The target is Cmr5, a small helical protein associated with type III-B CRISPR systems. The site is a largely helical surface bordered by loops, with hydrophobic side chains set among polar and charged ones.

Target sequence: MVQNNLDYFCAEYGMEIAKCAKCKSDETTIQKSLGVLQEDGLFAFILYLESKNDACIKKEIAQLLNKVELTQNANEKNLRKNIQEITRNINDMFLAKDLIEKTLVYARYHAKALKDEEK

The starting design is a 68-residue helical minibinder: MLIVIRVFREIMKEFQAGKGFSVDAEFDKIDSANLSDDDKEKLKELVRELKKTGNAEAVHKTFFEYFN

The predicted pose of the binder on its target:
Amino acid sequence: MVQNNLDYFCAEYGMEIAKCAKCKSDETTIQKSLGVLQEDGLFAFILYLESKNDACIKKEIAQLLNKVELTQNANEKNLRKNIQEITRNINDMFLAKDLIEKTLVYARYHAKALKDEEK
Amino acid sequence: MLIVIRVFREIMKEFQAGKGFSVDAEFDKIDSANLSDDDKEKLKELVRELKKTGNAEAVHKTFFEYFN
């Protein structure tokens, strides 16, 4: 009954990110940010998001990280600083990367599903 | 799931610190946590793999697979 798995956490936050992607540029931002995370790492990922001025993705990522206690009181305004702190501990960096990656995968799936509903 | 993540993070922090990393000590911590027997066994397997290989990145990937 109670879901005790990483898929549940990540799917919940991915859905919220997808709702922010109601315009097509946000869906592209989700896809490209995932690629940056996978290839270049967590710090490059947050810099990319800041270059796109996308507060909604940052907000949901911050809430995810707060929920799993990797950050404390993170929000879209202070997320970069919190990400810098996470990278000081390589184990926290690995965990954050994997959680965010899975969340973005779900966000992309939800964004695709939302577009299909419009058809 | 928050308890699992918290216990896992503490295990990895103690491994990174080096001194005092003991399989038996980590097993005691896992057994004391408010977790299901299945979750405890998964965490113990991660501790064994971490001790055997010393590869923290690979163990993180296995953690995500075990608790997916």
């Amino acid at each position: 009954m109670v879901q005790n798995n990483l898929d549940y956490f990540c799917a919940e936050y991915g859905m919220e990110i997808a709702k922010c992607a109601k315009c097509k540029s946000d869906e592209t931002t989700i896809q490209k940010s995932l690629g940056v995370l996978q290839e270049d790492g967590l710090f490059a990922f947050i810099l990319y998001l800041e270059s796109k001025n996308d507060a909604c993705i940052k907000k949901e990522i911050a809430q995810l990280l707060n929920k799993v206690e990797l950050t404390q009181n993170a929000n879209e305004k202070n997320l970069r600083k919190n990400i810098q702190e996470i990278t000081r501990n390589i184990n926290d960096m690995f965990l954050a990367k994997d959680l965010i990656e899975k969340t973005l995968v779900y966000a992309r799936y939800h964004a695709k599903a939302l577009k299909d509903e419009e058809k | 799931m928050l308890i699992v993540i918290r216990v896992f993070r503490e295990i990895m922090k103690e491994f990174q610190a080096g001194k005092g990393f003991s399989v038996d000590a980590e097993f005691d911590k896992i057994d004391s946590a408010n977790l299901s027997d299945d979750d405890k066994e998964k965490l113990k397997e991660l501790v064994r793999e971490l001790k055997k290989t010393g590869n923290a990145e690979a163990v993180h990937k296995t953690f995500f697979e075990y608790f997916n």

The binder's first helix lies along the target's Val68, Glu69, Leu70 and Asn91, while its fourth faces Leu6 and the stretch from Asn91 to Lys102. All structures and outcomes here reflect how a predictive model sees the interface, and none is a laboratory measurement.

The first variant is L2F/R6K/E57A/F64Y. Originally, Leu2 rests against the target's Phe9 and Val68, Arg6 forms a salt bridge with Glu69, Glu57 touches Phe94, and Phe64 contacts Leu6, Asp98, Leu99 and Lys102. The variant underperforms in silico. Its placement on the target is too uncertain to read contacts from, so no mutation can be singled out.

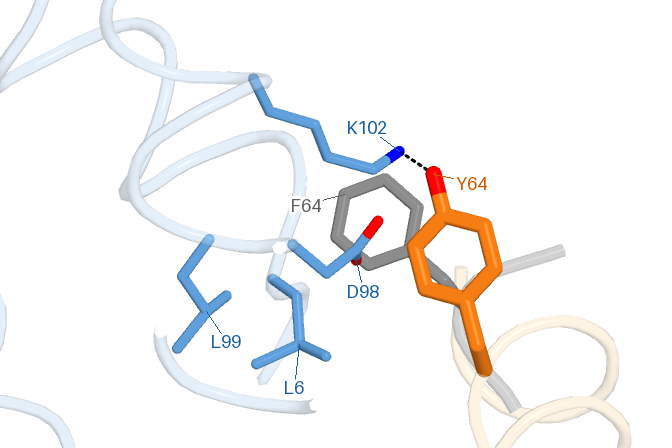
F64Y beside target Leu6, Asp98, Leu99 and Lys102, with the old side chain gray, the new one orange and target residues blue. Throughout, dashed lines are the polar contacts of just the one model drawn; the discussion ignores those that don't recur across predictions.

E57R reverses the charge of the fourth-helix glutamate lying against the target's Phe94. Predicted affinity increases, making this the running best. Arg57 keeps that contact and adds a salt bridge to the target's Asp98. The new pairing probably outweighs both the like charge of nearby Lys97 and a lost hydrogen bond between binder Asp39 and target Asn4.

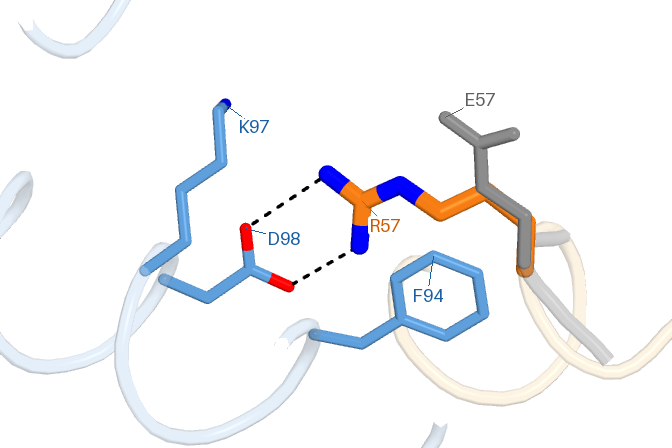
E57R with target Phe94, Lys97 and Asp98.

K13N replaces a first-helix lysine that has no lasting contact with the target. The calculation favors it, and it is carried forward. Asn13 hydrogen-bonds to the target's Asn89, a partner that binder Gln16 gives up, and Asp39 regains its bond to Asn4. A short amide may suit this polar edge better than a long, flexible lysine.

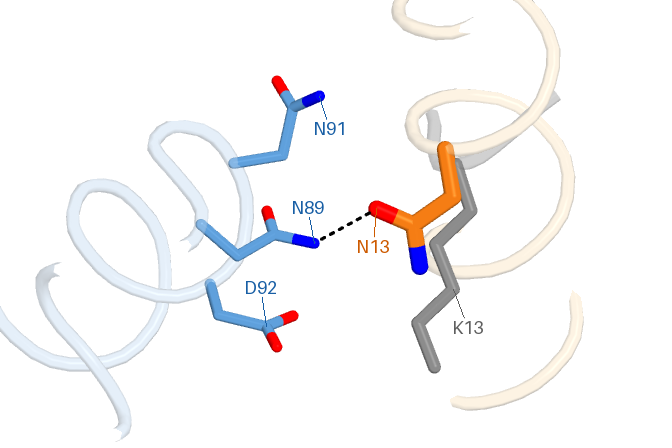
K13N near target Asn89, Asn91 and Asp92.

I5W puts a large ring in the first helix, where isoleucine touches only the target's Val68. This variant is expected to be a weaker binder than the running best. Trp5 reaches Leu6, Leu70 and Leu95 as well, and hydrogen-bonds to the Val68 backbone, but binder Leu2 loses Lys67 and Val68. The ring may win its contacts by displacing a neighbor.

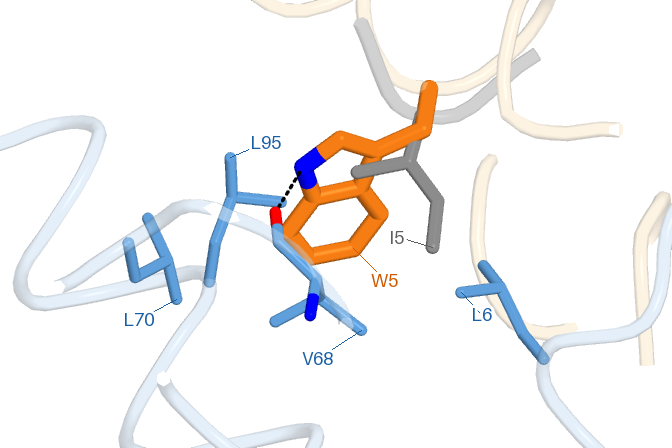
I5W among target Leu6, Val68, Leu70 and Leu95.

In L2I/I5F/S32N, the outgoing Leu2 contacts the target's Lys67 and Val68, Ile5 contacts Val68, and Ser32 in the second helix has no regular partner. The combination outperforms in silico and becomes the running best. Ile2 meets Leu6, Phe9 and Val68, Phe5 spans Leu6, Val68, Leu70 and Leu95, and Asn32 stays unengaged. Fuller hydrophobic coverage could explain the gain, though binder Met1 loses contacts and the mutations' effects cannot be separated.

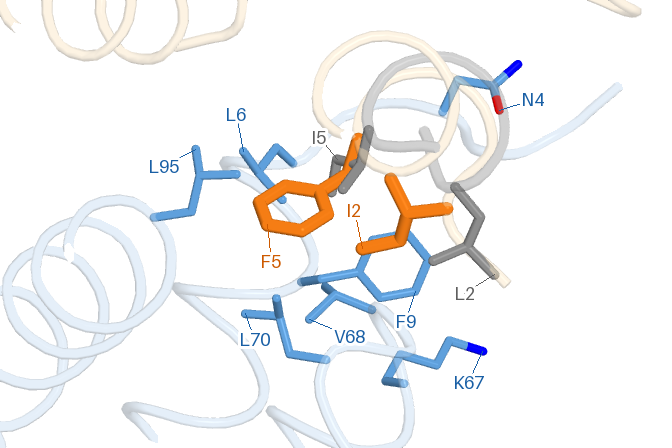
L2I and I5F with target residues including Leu6, Phe9, Val68, Leu70 and Leu95.

N34H alters a loop residue that only grazes the target's Asn4. Predicted affinity is essentially unchanged, and the mutation is set aside. His34 finds no consistent partner, suggesting that little depends on this contact.

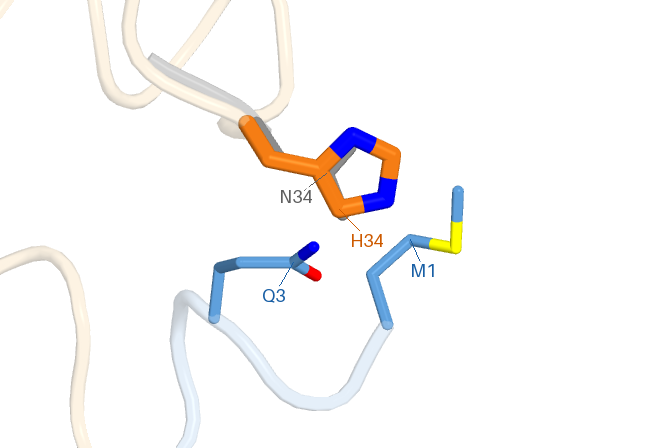
N34H with the target's Met1 and Gln3.

I2Q/F5Y/R6M reworks the first helix, where Ile2 and Phe5 cover the target's hydrophobic patch around Leu6 and Val68, and Arg6 currently just brushes Glu69. The calculation strongly disfavors it. Gln2 trades Phe9 and Val68 for Asn5 and a hydrogen bond to the Leu6 backbone. Tyr5 bonds to the Val68 backbone but loses Leu70, and Met6 touches Glu69 without a charge to pair with it. Adding polar groups to a greasy patch is one plausible cost.

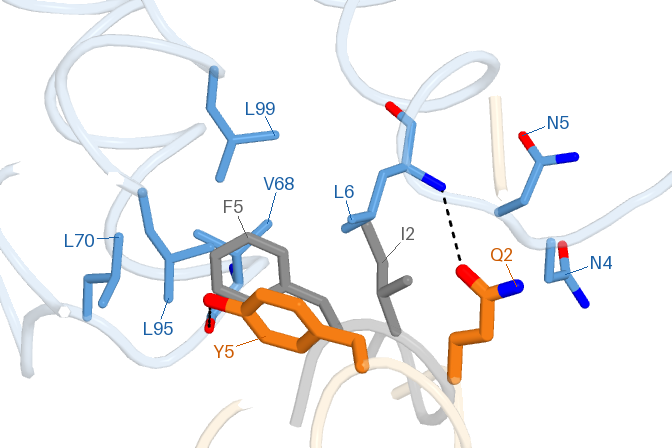
I2Q and F5Y near target Asn5, Leu6, Val68, Leu70 and Leu95.

F5I/Q16N/A56L restores the original residue at position 5. Beforehand, Phe5 touches the target's Leu6, Val68, Leu70 and Leu95, Gln16 hydrogen-bonds to Asn91, and Ala56 skims Asn91. The result is expected to be a stronger binder, and all three mutations are kept. Ile5 touches only Val68, while Asn16 and Leu56 make glancing contacts around Ile90 and Asn91. Binder Met1, however, settles back against Asn4 and Asn5, with a backbone hydrogen bond to Asn4. That recovery may matter more than the ring's reach.

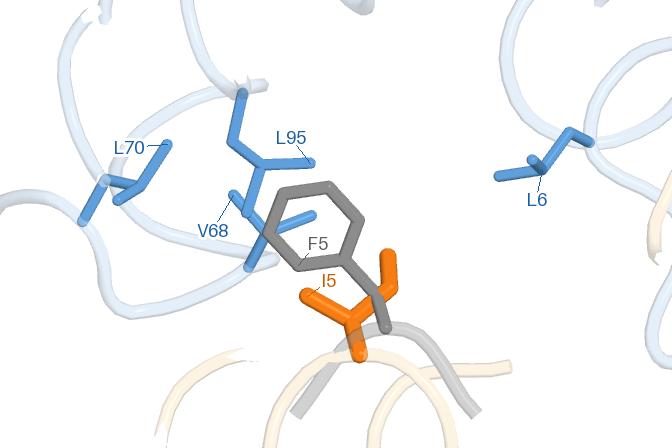
F5I with target Leu6, Val68, Leu70 and Leu95.

D38V removes a charge from a third-helix position that does not engage the target. The variant performs about the same in silico, so the running best stands. Val38 is likewise out of contact.

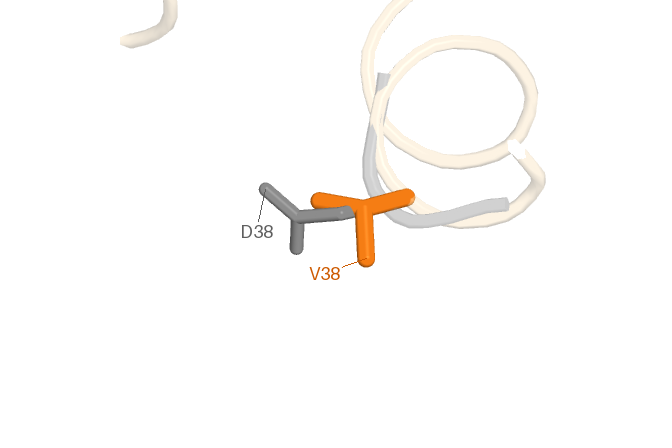
D38V, with no target residue close enough to draw.

Next comes E45A/H60Q/F64M. Glu45 in the third helix has no target partner. In the fourth, His60 hydrogen-bonds to the target's Asn91 and nestles against Phe94 and Leu95, while Phe64 contacts Leu6, Leu95, Asp98, Leu99 and Lys102. Predicted affinity decreases. Gln60 keeps Phe94 and Leu95 but exchanges Asn91 for a hydrogen bond to Asp98, Met64 gives up Leu95, and Ala45 touches nothing. Either interface mutation could be responsible.

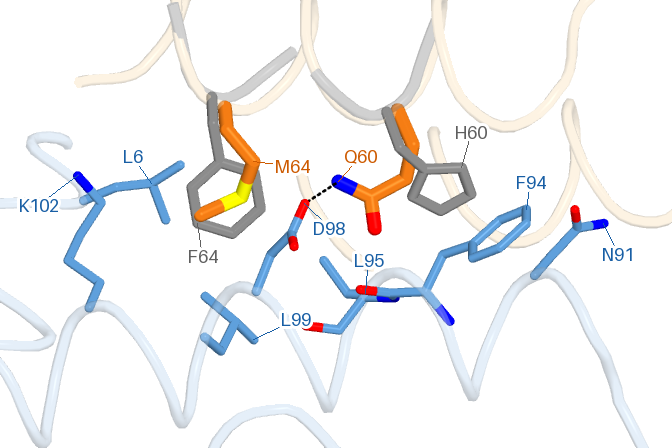
H60Q and F64M with target residues including Leu6, Asn91, Phe94, Leu95 and Asp98.

H60Q/F64M/Y66A makes the same two substitutions facing the target's Asn91-to-Lys102 stretch and trims Tyr66, which has no persistent target contact. It underperforms by a wide margin in silico. Gln60 now holds only the Asn91 backbone, Met64 again lacks Leu95, and Ala66 remains off the interface. Thinner packing over Phe94 and Leu95 is a likely contributor.

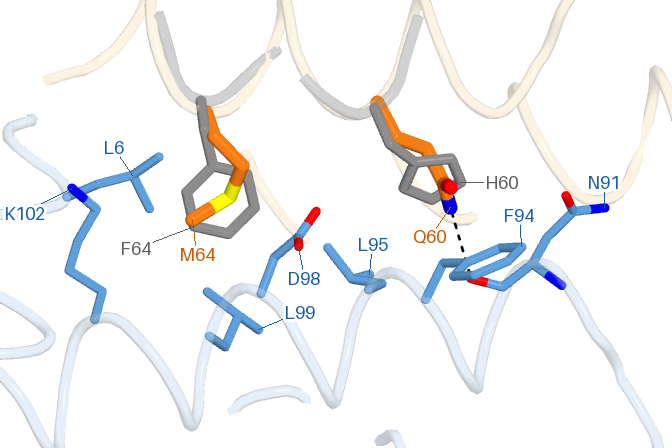
H60Q and F64M near target Asn91, Phe94, Leu95, Leu99 and Lys102.

H60Q alone tests the histidine that touches the target's Asn91, Phe94 and Leu95. Predicted affinity falls sharply. Glutamine keeps only a hydrogen bond to the Asn91 backbone. Histidine apparently does two jobs, offering a polar nitrogen and a flat packing surface, which a flexible amide struggles to combine. This mutation could account for the previous two results by itself.

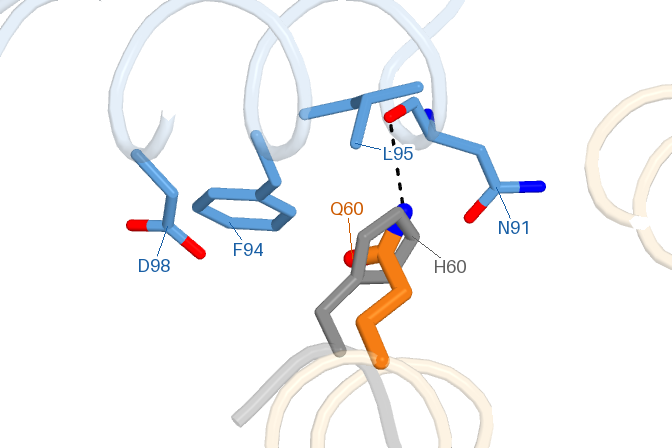
H60Q with target Asn91, Phe94, Leu95 and Asp98.

M1Y/R6Y/H60N spans both ends of the site. Met1 lies along the target's Asn4, Asn5, Leu6 and Phe9, Arg6 pairs with Glu69, and His60 sits against Asn91, Phe94 and Leu95. A much weaker binder is expected. Tyr1 shifts to Lys67, Tyr6 scarcely reaches Glu69, and Asn60 keeps Phe94 but otherwise only bonds to Asp98. With every altered position losing partners, the cost may well be shared.

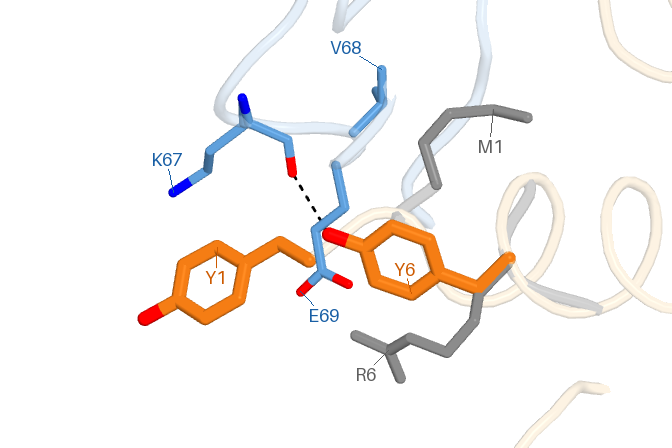
M1Y and R6Y near target Lys67, Val68 and Glu69, with the old binder laid onto the new pose.

F67N swaps a ring for a small amide at the end of the fourth helix, where Phe67 touches the target's Leu6 and shares a backbone-to-backbone hydrogen bond with it. The calculation has no real preference, and Phe67 stays. Asn67 preserves both interactions, suggesting that the main chain matters more here than the ring.

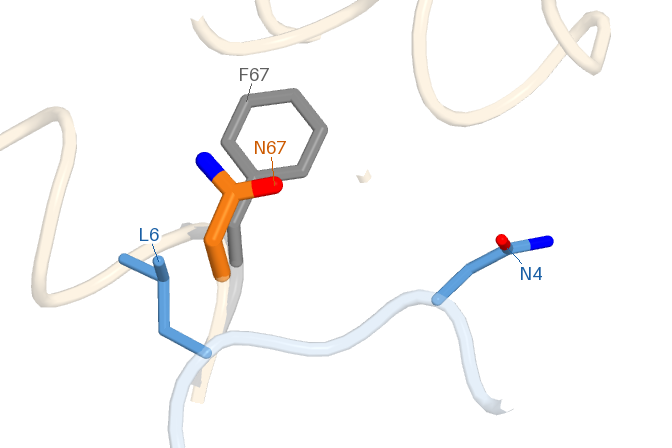
F67N beside target Asn4 and Leu6.

N13F/L35Y/L56Y introduces three aromatic residues. Asn13 hydrogen-bonds to the target's Asn89, the loop residue Leu35 has no firm partner, and Leu56 lightly touches Ile90, Asn91 and Phe94. The variant is heavily disfavored by the calculation. No reliable binding arrangement emerges, so crowding near the target's asparagines or disruption of the binder's fold can only be guessed at.

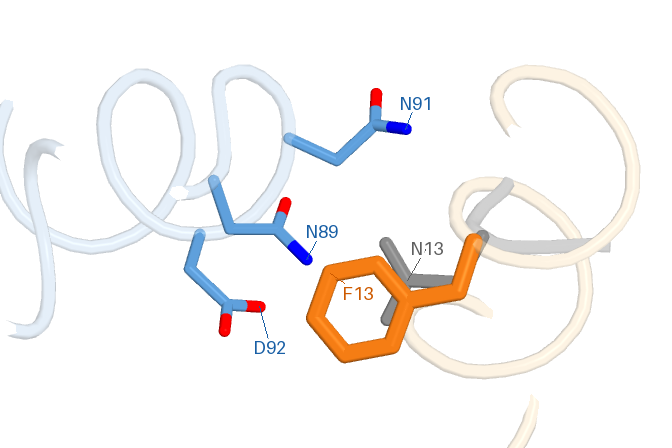
N13F near target Asn89, Asn91 and Asp92, with the variant laid onto the earlier design's pose.

E14V/K19T/F64M/E65R changes three residues without regular target contacts, plus Phe64, which meets the target's Leu6, Leu95, Asp98, Leu99 and Lys102. Predicted affinity rises, and this becomes the running best. Met64 keeps all those partners except Leu95, which binder Phe63 picks up, while the other new residues stay off the interface. Methionine is evidently acceptable with His60 in place, but the contacts do not reveal which mutation helps.

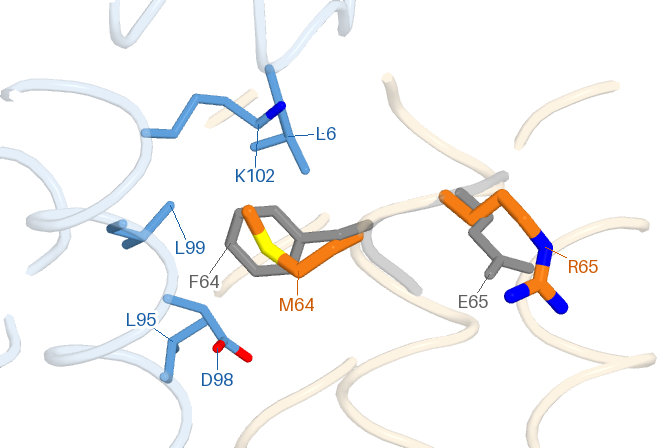
F64M and E65R with target Leu6, Leu95, Asp98, Leu99 and Lys102.

D28S/N55D/H60Q combines mutations at two noncontacting positions, in the second helix and a loop, with replacement of the histidine against the target's Asn91, Phe94 and Leu95. It underperforms the running best in silico. Ser28 and Asp55 gain no partners, and Gln60 retains only Phe94. Binder Asn13 adds a hydrogen bond to Asn91, but that apparently cannot make up for losing the histidine.

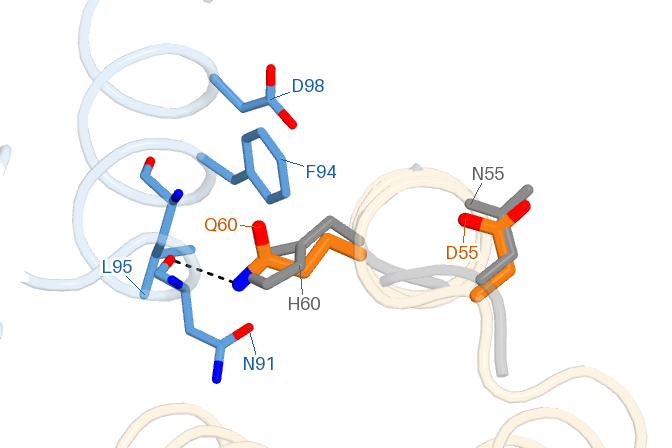
N55D and H60Q with target Asn91, Phe94, Leu95 and Asp98.

L35I changes a loop residue that now makes faint contact with the target's Asn4. Predicted affinity holds about level, and the mutation is not kept. Both Ile35 and binder Val4 lose touch with Asn4, suggesting that these contacts are peripheral.

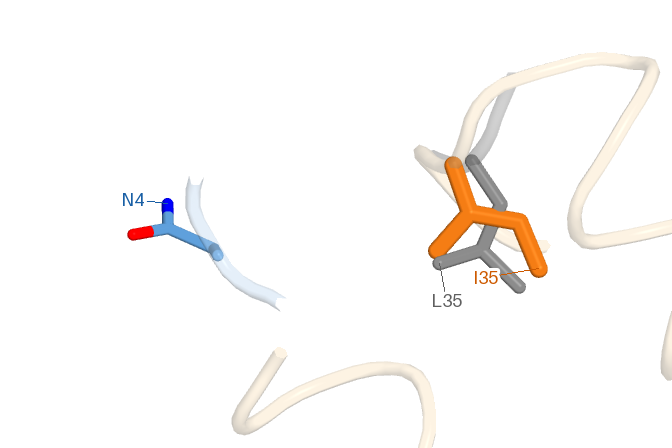
L35I near target Asn4.

The best design overall is the one produced by E14V/K19T/F64M/E65R. It has a confidently modelled interface and is expected to be a much stronger binder than the start, from which it differs by L2I/K13N/E14V/Q16N/K19T/S32N/A56L/E57R/F64M/E65R.

Final sequence: MIIVIRVFREIMNVFNAGTGFSVDAEFDKIDNANLSDDDKEKLKELVRELKKTGNLRAVHKTFMRYFN

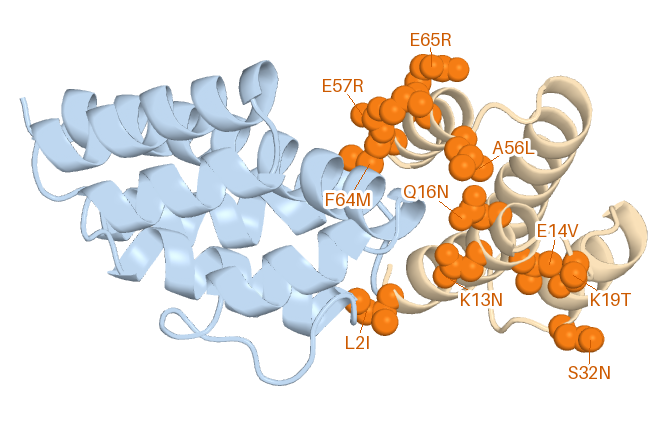
The final complex, with the target pale blue, the binder pale orange and side chains that differ from the start as orange spheres.

Against this target, the predictions favor histidine at binder position 60, where it hydrogen-bonds to the target's Asn91 while covering Phe94 and Leu95. They also favor arginine at 57, pairing with Asp98, and asparagine at 13, bonding to Asn89. The best design has further salt bridges from binder Arg6, Arg9 and Lys61 to target Glu69, Asp92 and Asp98, respectively, though none was tested in isolation.

Around the target's Leu6, Phe9 and Val68, the predictions lean toward moderately sized hydrophobic residues, namely the binder's Met1, Ile2 and Ile5. Position 64 accepts methionine or phenylalanine against Leu6 and Leu99, and position 67 seems to contribute mainly through its backbone. Single mutations at binder positions 34, 35 and 38 make little difference.

The clearest things to avoid, by these calculations, are glutamine in place of His60 and tryptophan at position 5. Combinations that make positions 2 and 5 more polar, or add several aromatic rings at once, are also disfavored. A residue that reaches more of the target is not necessarily predicted to bind better, especially when its neighbors lose their own contacts.